Substitutions in a nanobody against a phosphopantetheine-binding protein

The starting design is a 125-residue nanobody (VHH) whose position on its target, a phosphopantetheine-binding protein from Nitrospirota, cannot be modelled with confidence. The target sequence may represent a single domain of that protein. All structures and effects on binding described here are computed, and none is measured.

Target: MTEEVDMTREEVKDNLVKIIGEVLPGEDVSDIADDNVPFVNRVEMDSMDFLDIVLSLTKEYKIDIPDSDFSHLRTMKDTLDYLMPKIS

Starting nanobody: QVQLQESGGGLVQAGGSLRLSCAASGHTFLLYEVGWFRQAPGKEREFVGAINLLSDSISYADSVKDRFTISRDNAKNTVYLEMNNLKPEDTAVYYCAATRAGTRIATGPEEYDYWGQGTQVTVSS

Here is the predicted structure of the unmutated complex.
């Protein structure tokens, strides 16, 4: 059986905080990691900011995130649940 | 680009209820704010309420906030305006409108890029 090296959930979480902070440089992202709170409840984010975050994720992990999946990307928990199966 | 279609208007007696629907076609509804406006004869379009579909924030005009409720159905790309305890002064053509979601609820009609054709609501006394 071949051992597969996957990024840990915590590593992906830390990277997501970094990406959100880069897209929103004027916002305090210290509390964005709360698993069950929508990102928009912690930081001001418009639709362009959301799309920039999605674009960064698709480029970094070399995955496709169709528009129909955007509703899964609202909280840290939901976003990690979405990403972890797709990251190889 | 989004296309909007209102439905659910009609004639109702004072004290009655109606639910309007605003169905969207095109791209993902999540990235938009949907506002409801109304226009009575001889008056300008007036803000009724709006939902930011990215943040789930909802705001209502003071004249309606205890009687009207905005909700959404993501599977159908539809926003609803549930109007209860209707009064003759609610008689108007109701429009839904959409614009890219910002960080606050837009209340001016000039801030909205896409408009439906309107649905007539008539409240008889």
């Amino acid at each position: 059986m071949t051992e597969e090296v996957d990024m840990t959930r915590e590593e992906v979480k830390d990277n997501l905080v970094k990406i959100i902070g880069e897209v929103l440089p004027g916002e305090d992202v210290s509390d964005i990691a709360d698993d069950n709170v929508p990102f928009v409840n912690r930081v001001e984010m418009d639709s362009m900011d959301f799309l920039d975050i999605v674009l960064s994720l698709t480029k970094e992990y070399k995955i496709d995130i169709p528009d129909s999946d955007f509703s899964h990307l609202r909280t840290m928990k939901d976003t990690l649940d979405y990403l972890m199966p797709k990251i190889s | 680009q989004v296309q909007l279609q209102e439905s659910g208007g009609g004639l109702v007696q004072a004290g009655g209820s109606l639910r309007l629907s605003c169905a969207a076609s095109g791209h993902t509804f999540l990235l938009y704010e949907v506002g409801w406006f109304r226009q009575a004869p001889g008056k300008e379009r007036e803000f009724v309420g709006a939902i930011n579909l990215l943040s789930d924030s909802i705001s209502y005009a003071d004249s309606v906030k205890d009687r009207f409720t905005i909700s959404r159905d993501n599977a159908k790309n539809t926003v609803y305006l549930e109007m209860n305890n209707l009064k003759p002064e609610d008689t108007a053509v109701y429009y839904c409108a959409a614009t890219r979601a910002g960080t606050r609820i837009a209340t001016g009609p000039e801030e909205y890029d896409y408009w439906g054709q309107g649905t007539q609501v008539t409240v008889s006394s």

Residues are numbered sequentially along each chain, without an antibody numbering scheme. Every substitution is in the nanobody, and each design is compared with the baseline, the best design up to that point, which is initially the starting sequence.

1. A101V, in CDR3, is predicted to be damaging. Valine adds a branched side chain close to the backbone, but neither version has a reliable placement on the target, so no contact explains the loss.

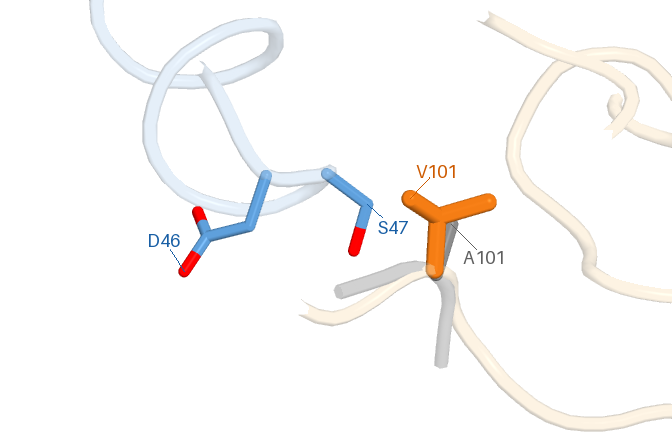
The A101V substitution near target D46 and S47, with the old side chain in gray, the new one in orange and target residues in blue. In every panel, a dashed line is a polar contact in that particular model; some don't hold up in repeat predictions, and the text doesn't count them.

2. With L54Q in CDR2, predicted affinity decreases. A hydrophobic side chain becomes a polar amide, and the binding position remains uncertain.

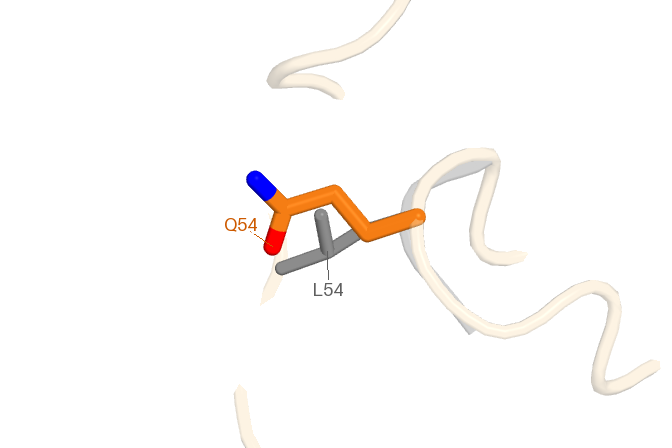
L54Q, with the old binder overlaid on the new pose and no target residue near enough to draw.

3. L31D, in CDR1, also lowers predicted affinity. A negative charge may be unwelcome on this acidic target, although the complex is too poorly defined to show a specific repulsion.

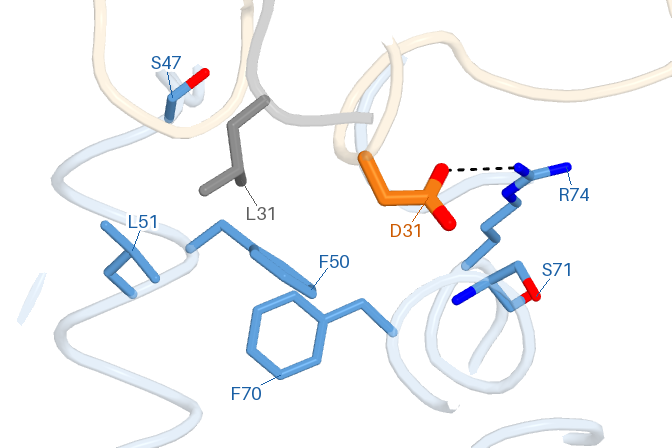
L31D beside target S47, F50, L51, F70, S71 and R74.

4. S55G, in CDR2, is predicted to be damaging. Glycine removes a hydroxyl and loosens the backbone, but without a settled interface the two effects cannot be separated.

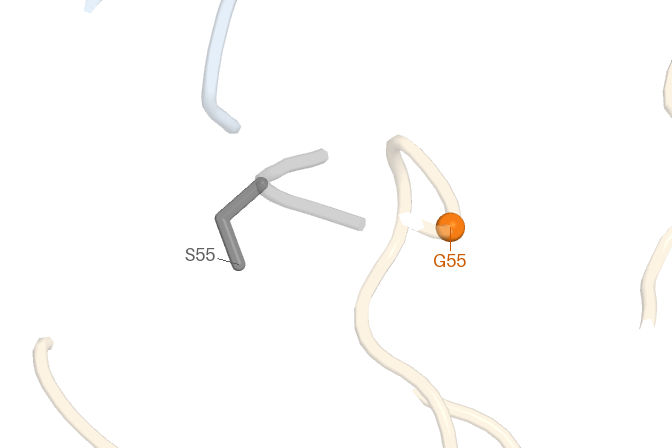
S55G, with the old binder superposed on the new pose and no target residue within drawing range.

5. For L30V+G102Y, predicted affinity decreases. The pair shortens a CDR1 side chain and adds an aromatic ring to CDR3. The nanobody still lacks a dependable position, and this design alone cannot apportion the loss.

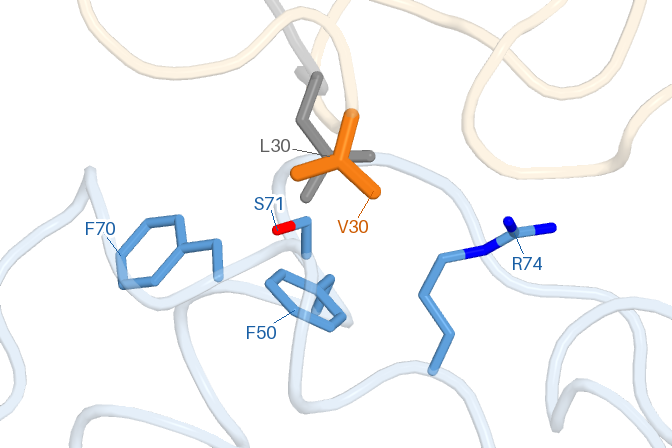
L30V with target F50, F70, S71 and R74.

6. G102Y on its own is predicted to be damaging. The tyrosine could therefore account for the preceding result, leaving the effect of valine at position 30 unknown. No reliable contacts emerge.

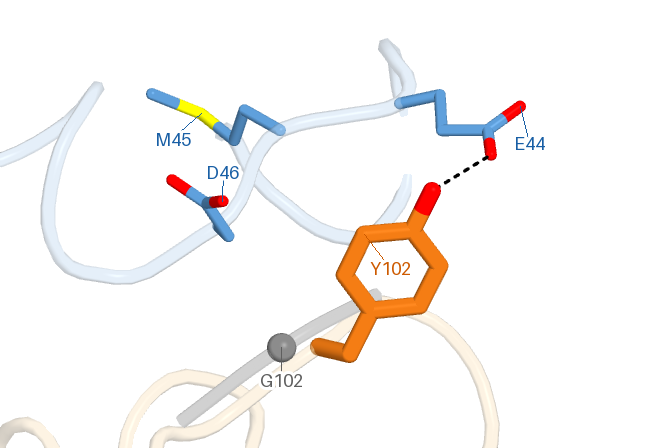
G102Y near target E44, M45 and D46.

7. G102N likewise decreases predicted affinity, with the complex still unresolved. Since both an aromatic ring and a smaller amide are disfavored, CDR3 may need the compactness or backbone freedom of glycine here.

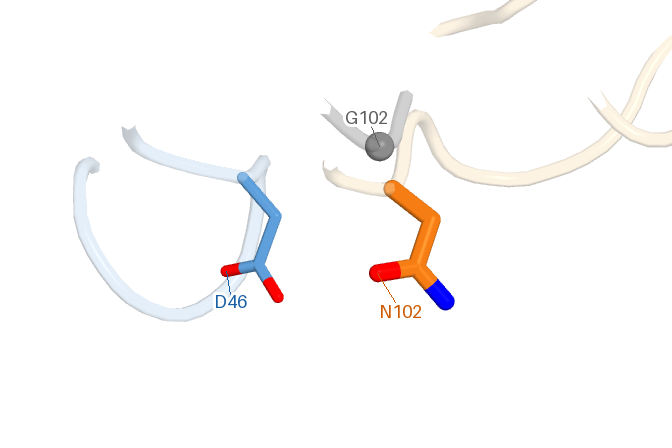
G102N next to target D46.

8. L30G+S55T is predicted to be damaging. It removes a hydrophobic side chain from CDR1 and adds a methyl group in CDR2. Neither change is isolated, and no trustworthy interface is available to explain the result.

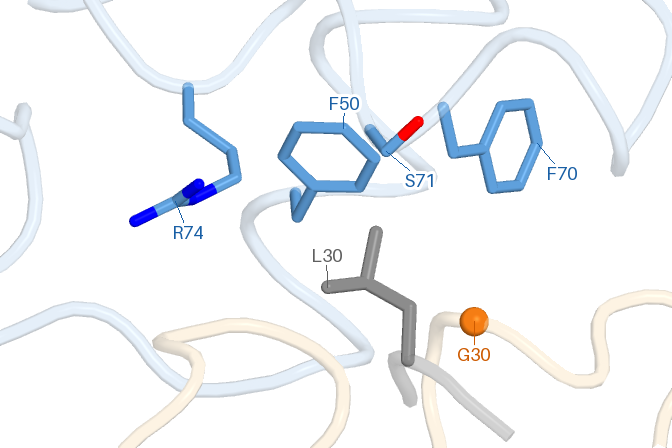
L30G with target F50, F70, S71 and R74.

9. D56Q, in CDR2, is predicted to be tolerated, with essentially no change. Whereas the aspartate has no assignable partner, the neutral glutamine just grazes target R74. This brings no evident benefit, and the baseline keeps D56.

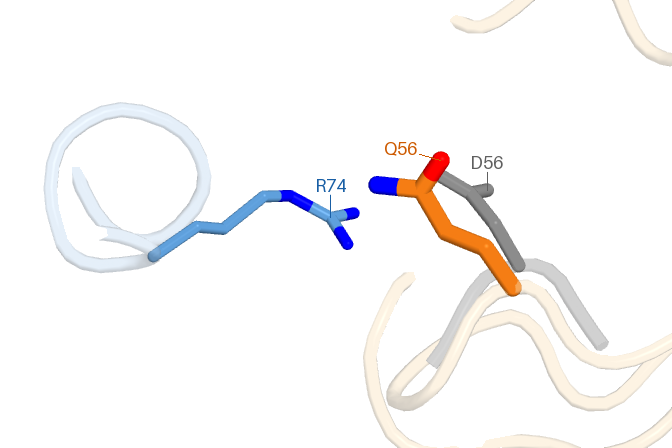
D56Q beside target R74.

10. Under L31F, predicted affinity decreases and the placement stays uncertain. Phenylalanine preserves hydrophobic character, so the size or shape of leucine may matter as well.

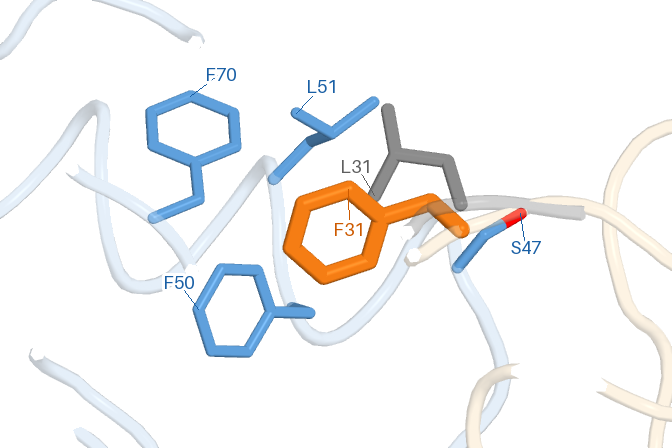
L31F among target S47, F50, L51 and F70.

11. T28P+L31Q is predicted to be damaging. Proline constrains the CDR1 backbone while glutamine makes position 31 polar. Either could be responsible, and there are no dependable contacts to distinguish them.

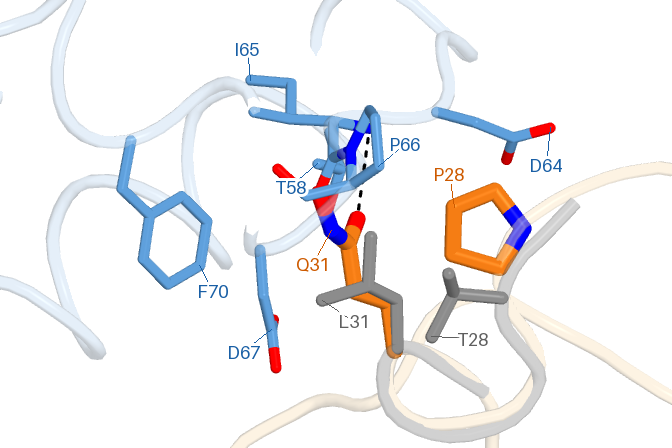
T28P+L31Q, with the old binder overlaid on the new pose, near target T58, D64, I65, P66, D67 and F70.

12. S55D reduces predicted affinity. The interface remains undefined, but like glycine, aspartate offers little reach or nonpolar surface, and it also brings negative charge toward an acidic protein.

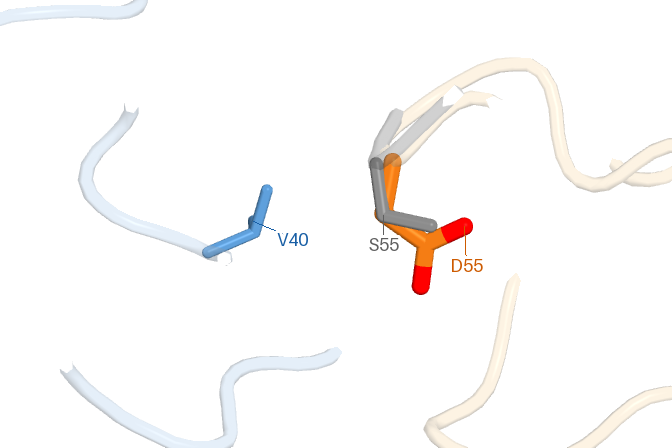
S55D near target V40.

13. L31S is predicted to be damaging, again without a settled complex. Charged, aromatic and small polar replacements have now each fared worse, suggesting that position 31 suits a medium-sized aliphatic side chain.

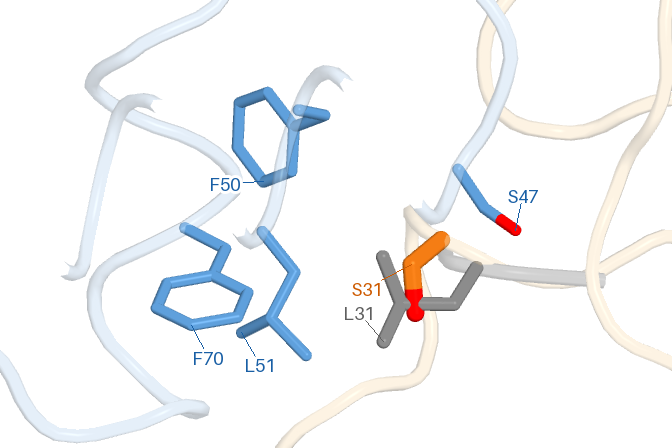
L31S among target S47, F50, L51 and F70.

14. T28L, in CDR1, is predicted to be advantageous and becomes the baseline. The nanobody now takes up a defined position, yet L28 itself makes no consistent contact with the target. Direct contacts therefore do not explain the gain; replacing a small polar residue with leucine may instead influence how the loop sits.

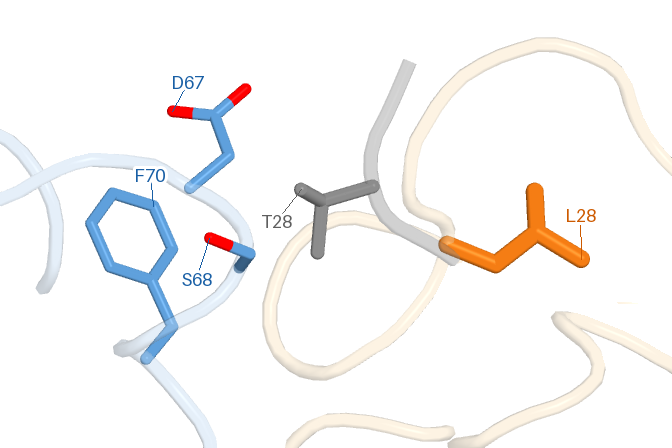
T28L near target D67, S68 and F70.

15. When L30I is added to the new baseline, predicted affinity decreases. Binder L30 lies against target F50, F70 and R74, whereas the isoleucine design loses its defined placement. The two residues are isomers, so shape is the likely cause: branching next to the backbone may fit this largely aromatic patch less well.

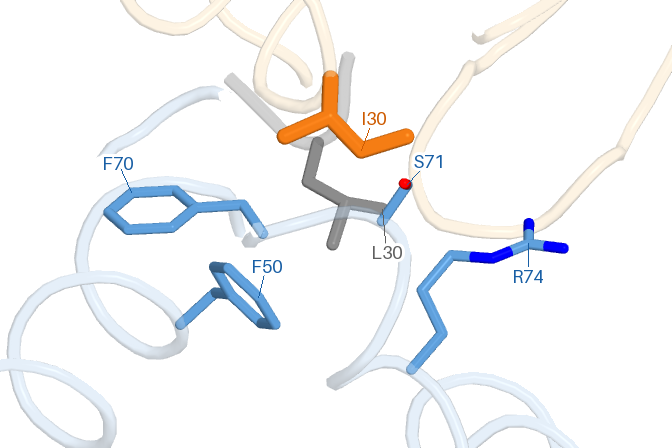
L30I against target F50, F70, S71 and R74.

16. A101P+T103S, both in CDR3, is predicted to be severely damaging. In the baseline, the backbone of binder A101 hydrogen-bonds to both the backbone and the side chain of target S47, and binder T103 rests on target E44, M45 and D46. After the substitutions, no reliable complex remains. Proline lacks an amide hydrogen and restricts the backbone, while serine gives up a methyl group available for packing; either may contribute.

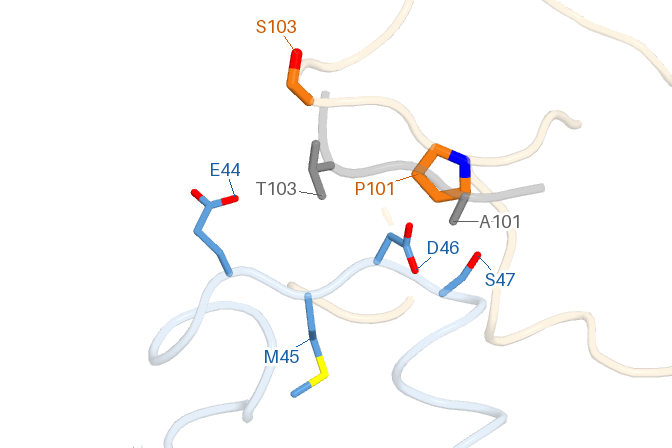
A101P+T103S alongside target E44, M45, D46 and S47.

17. With A101N, predicted affinity decreases sharply. The hydrogen bonds to target S47 can no longer be assigned, because the whole placement becomes uncertain. Asparagine retains its backbone amide hydrogen, so crowding is a plausible cause. Valine, proline and asparagine are all bulkier than alanine, which may be small enough to let the two backbones meet.

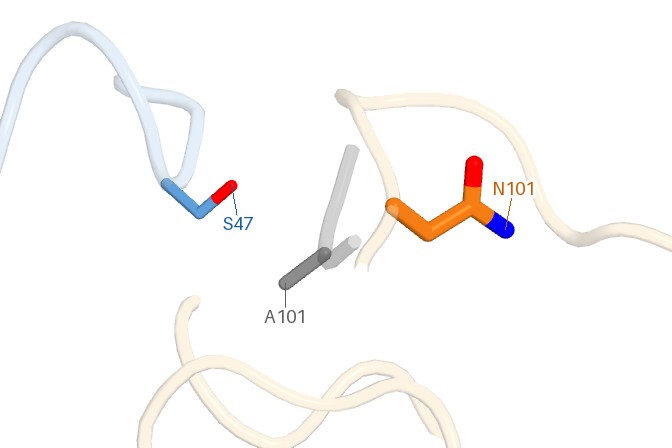
A101N next to target S47.

18. L30F+S55R is predicted to be strongly advantageous and is carried forward as the baseline. Binder F30 retains the contacts of leucine with target F50, F70 and R74 and adds S71, consistent with a broad ring covering the aromatic patch more fully. At position 55, serine's packing on target V40 gives way to light arginine contacts with V40, V43, E44 and M45, where a long, positive side chain may suit the acidic surroundings. The interface also shifts elsewhere: binder L28 now meets target F70, binder L54 moves from target F50 to S47, and the salt bridge between binder D56 and target R74 is lost. Neither substitution is tested alone, so the gain belongs to the pair.

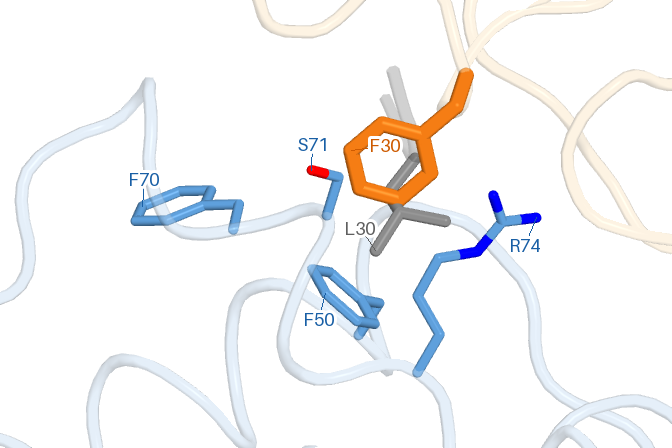
L30F against target F50, F70, S71 and R74.

19. With R100Y in CDR3, predicted affinity increases, and the substitution is retained. Arginine only brushes target S47 and L51, whereas tyrosine lies against both and also against M48. The backbone of binder L31 gains a hydrogen bond to target S47 as well. An aromatic ring probably complements the nonpolar methionine and leucine better than a flexible, charged side chain does.

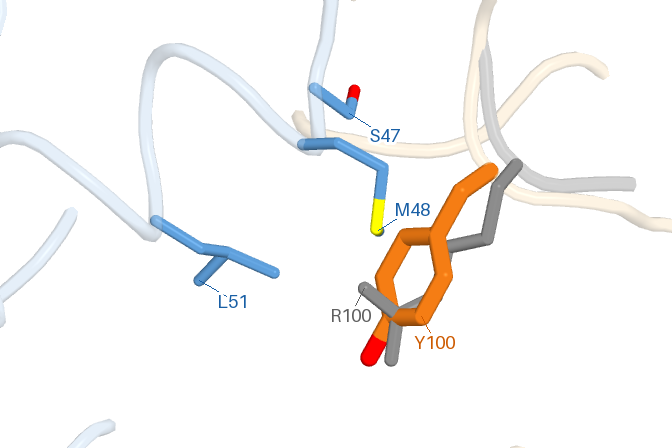
R100Y against target S47, M48 and L51.

The best design overall is T28L+L30F+S55R+R100Y. Its predicted affinity is far higher than that of the starting nanobody, and its interface is modelled with confidence.

Final nanobody: QVQLQESGGGLVQAGGSLRLSCAASGHLFFLYEVGWFRQAPGKEREFVGAINLLRDSISYADSVKDRFTISRDNAKNTVYLEMNNLKPEDTAVYYCAATYAGTRIATGPEEYDYWGQGTQVTVSS

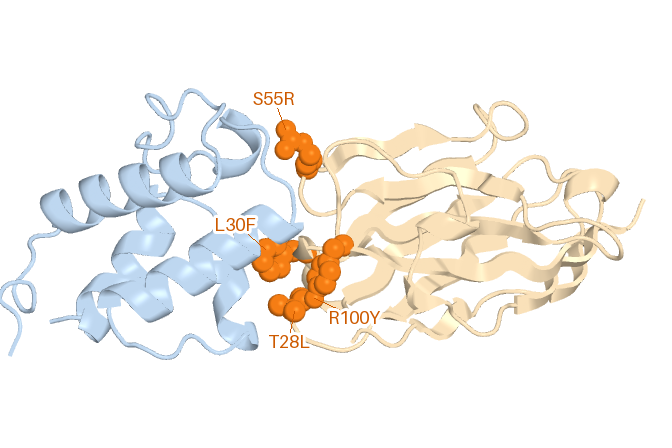
The complete final complex, with the target in pale blue, the binder in pale orange and side chains that differ from the start as orange spheres.

The predictions favor a binder that surrounds target S47 with backbone hydrogen bonds and covers the neighboring hydrophobic surface. Binder A101 and L31 supply those bonds, and the results favor keeping a small residue at 101, glycine at 102 and leucine at 31, whose side chain lies on target S47, F50 and L51. Aromatic residues suit the flanking patches, with Y100 on target M48 and L51 and, judging from a paired substitution, F30 on target F50, F70, S71 and R74. Binder L28 extends the coverage to target D67 and F70, and H27 to D67 and S68.

On the other side of the site, the predictions favor leucine at binder position 54, against target V40, D46 and S47. They also support a long hydrogen-bond donor at 55, as part of the same pair as F30: in the final model, R55 bonds to the backbone of target V40 and M45. Binder T103 rests on target E44, while the salt bridge to target R74 appears dispensable. The changes predicted to be worth avoiding are added bulk at 101 or 102, isoleucine at 30, polar or aromatic replacements at 31, glutamine at 54, and glycine or aspartate at 55.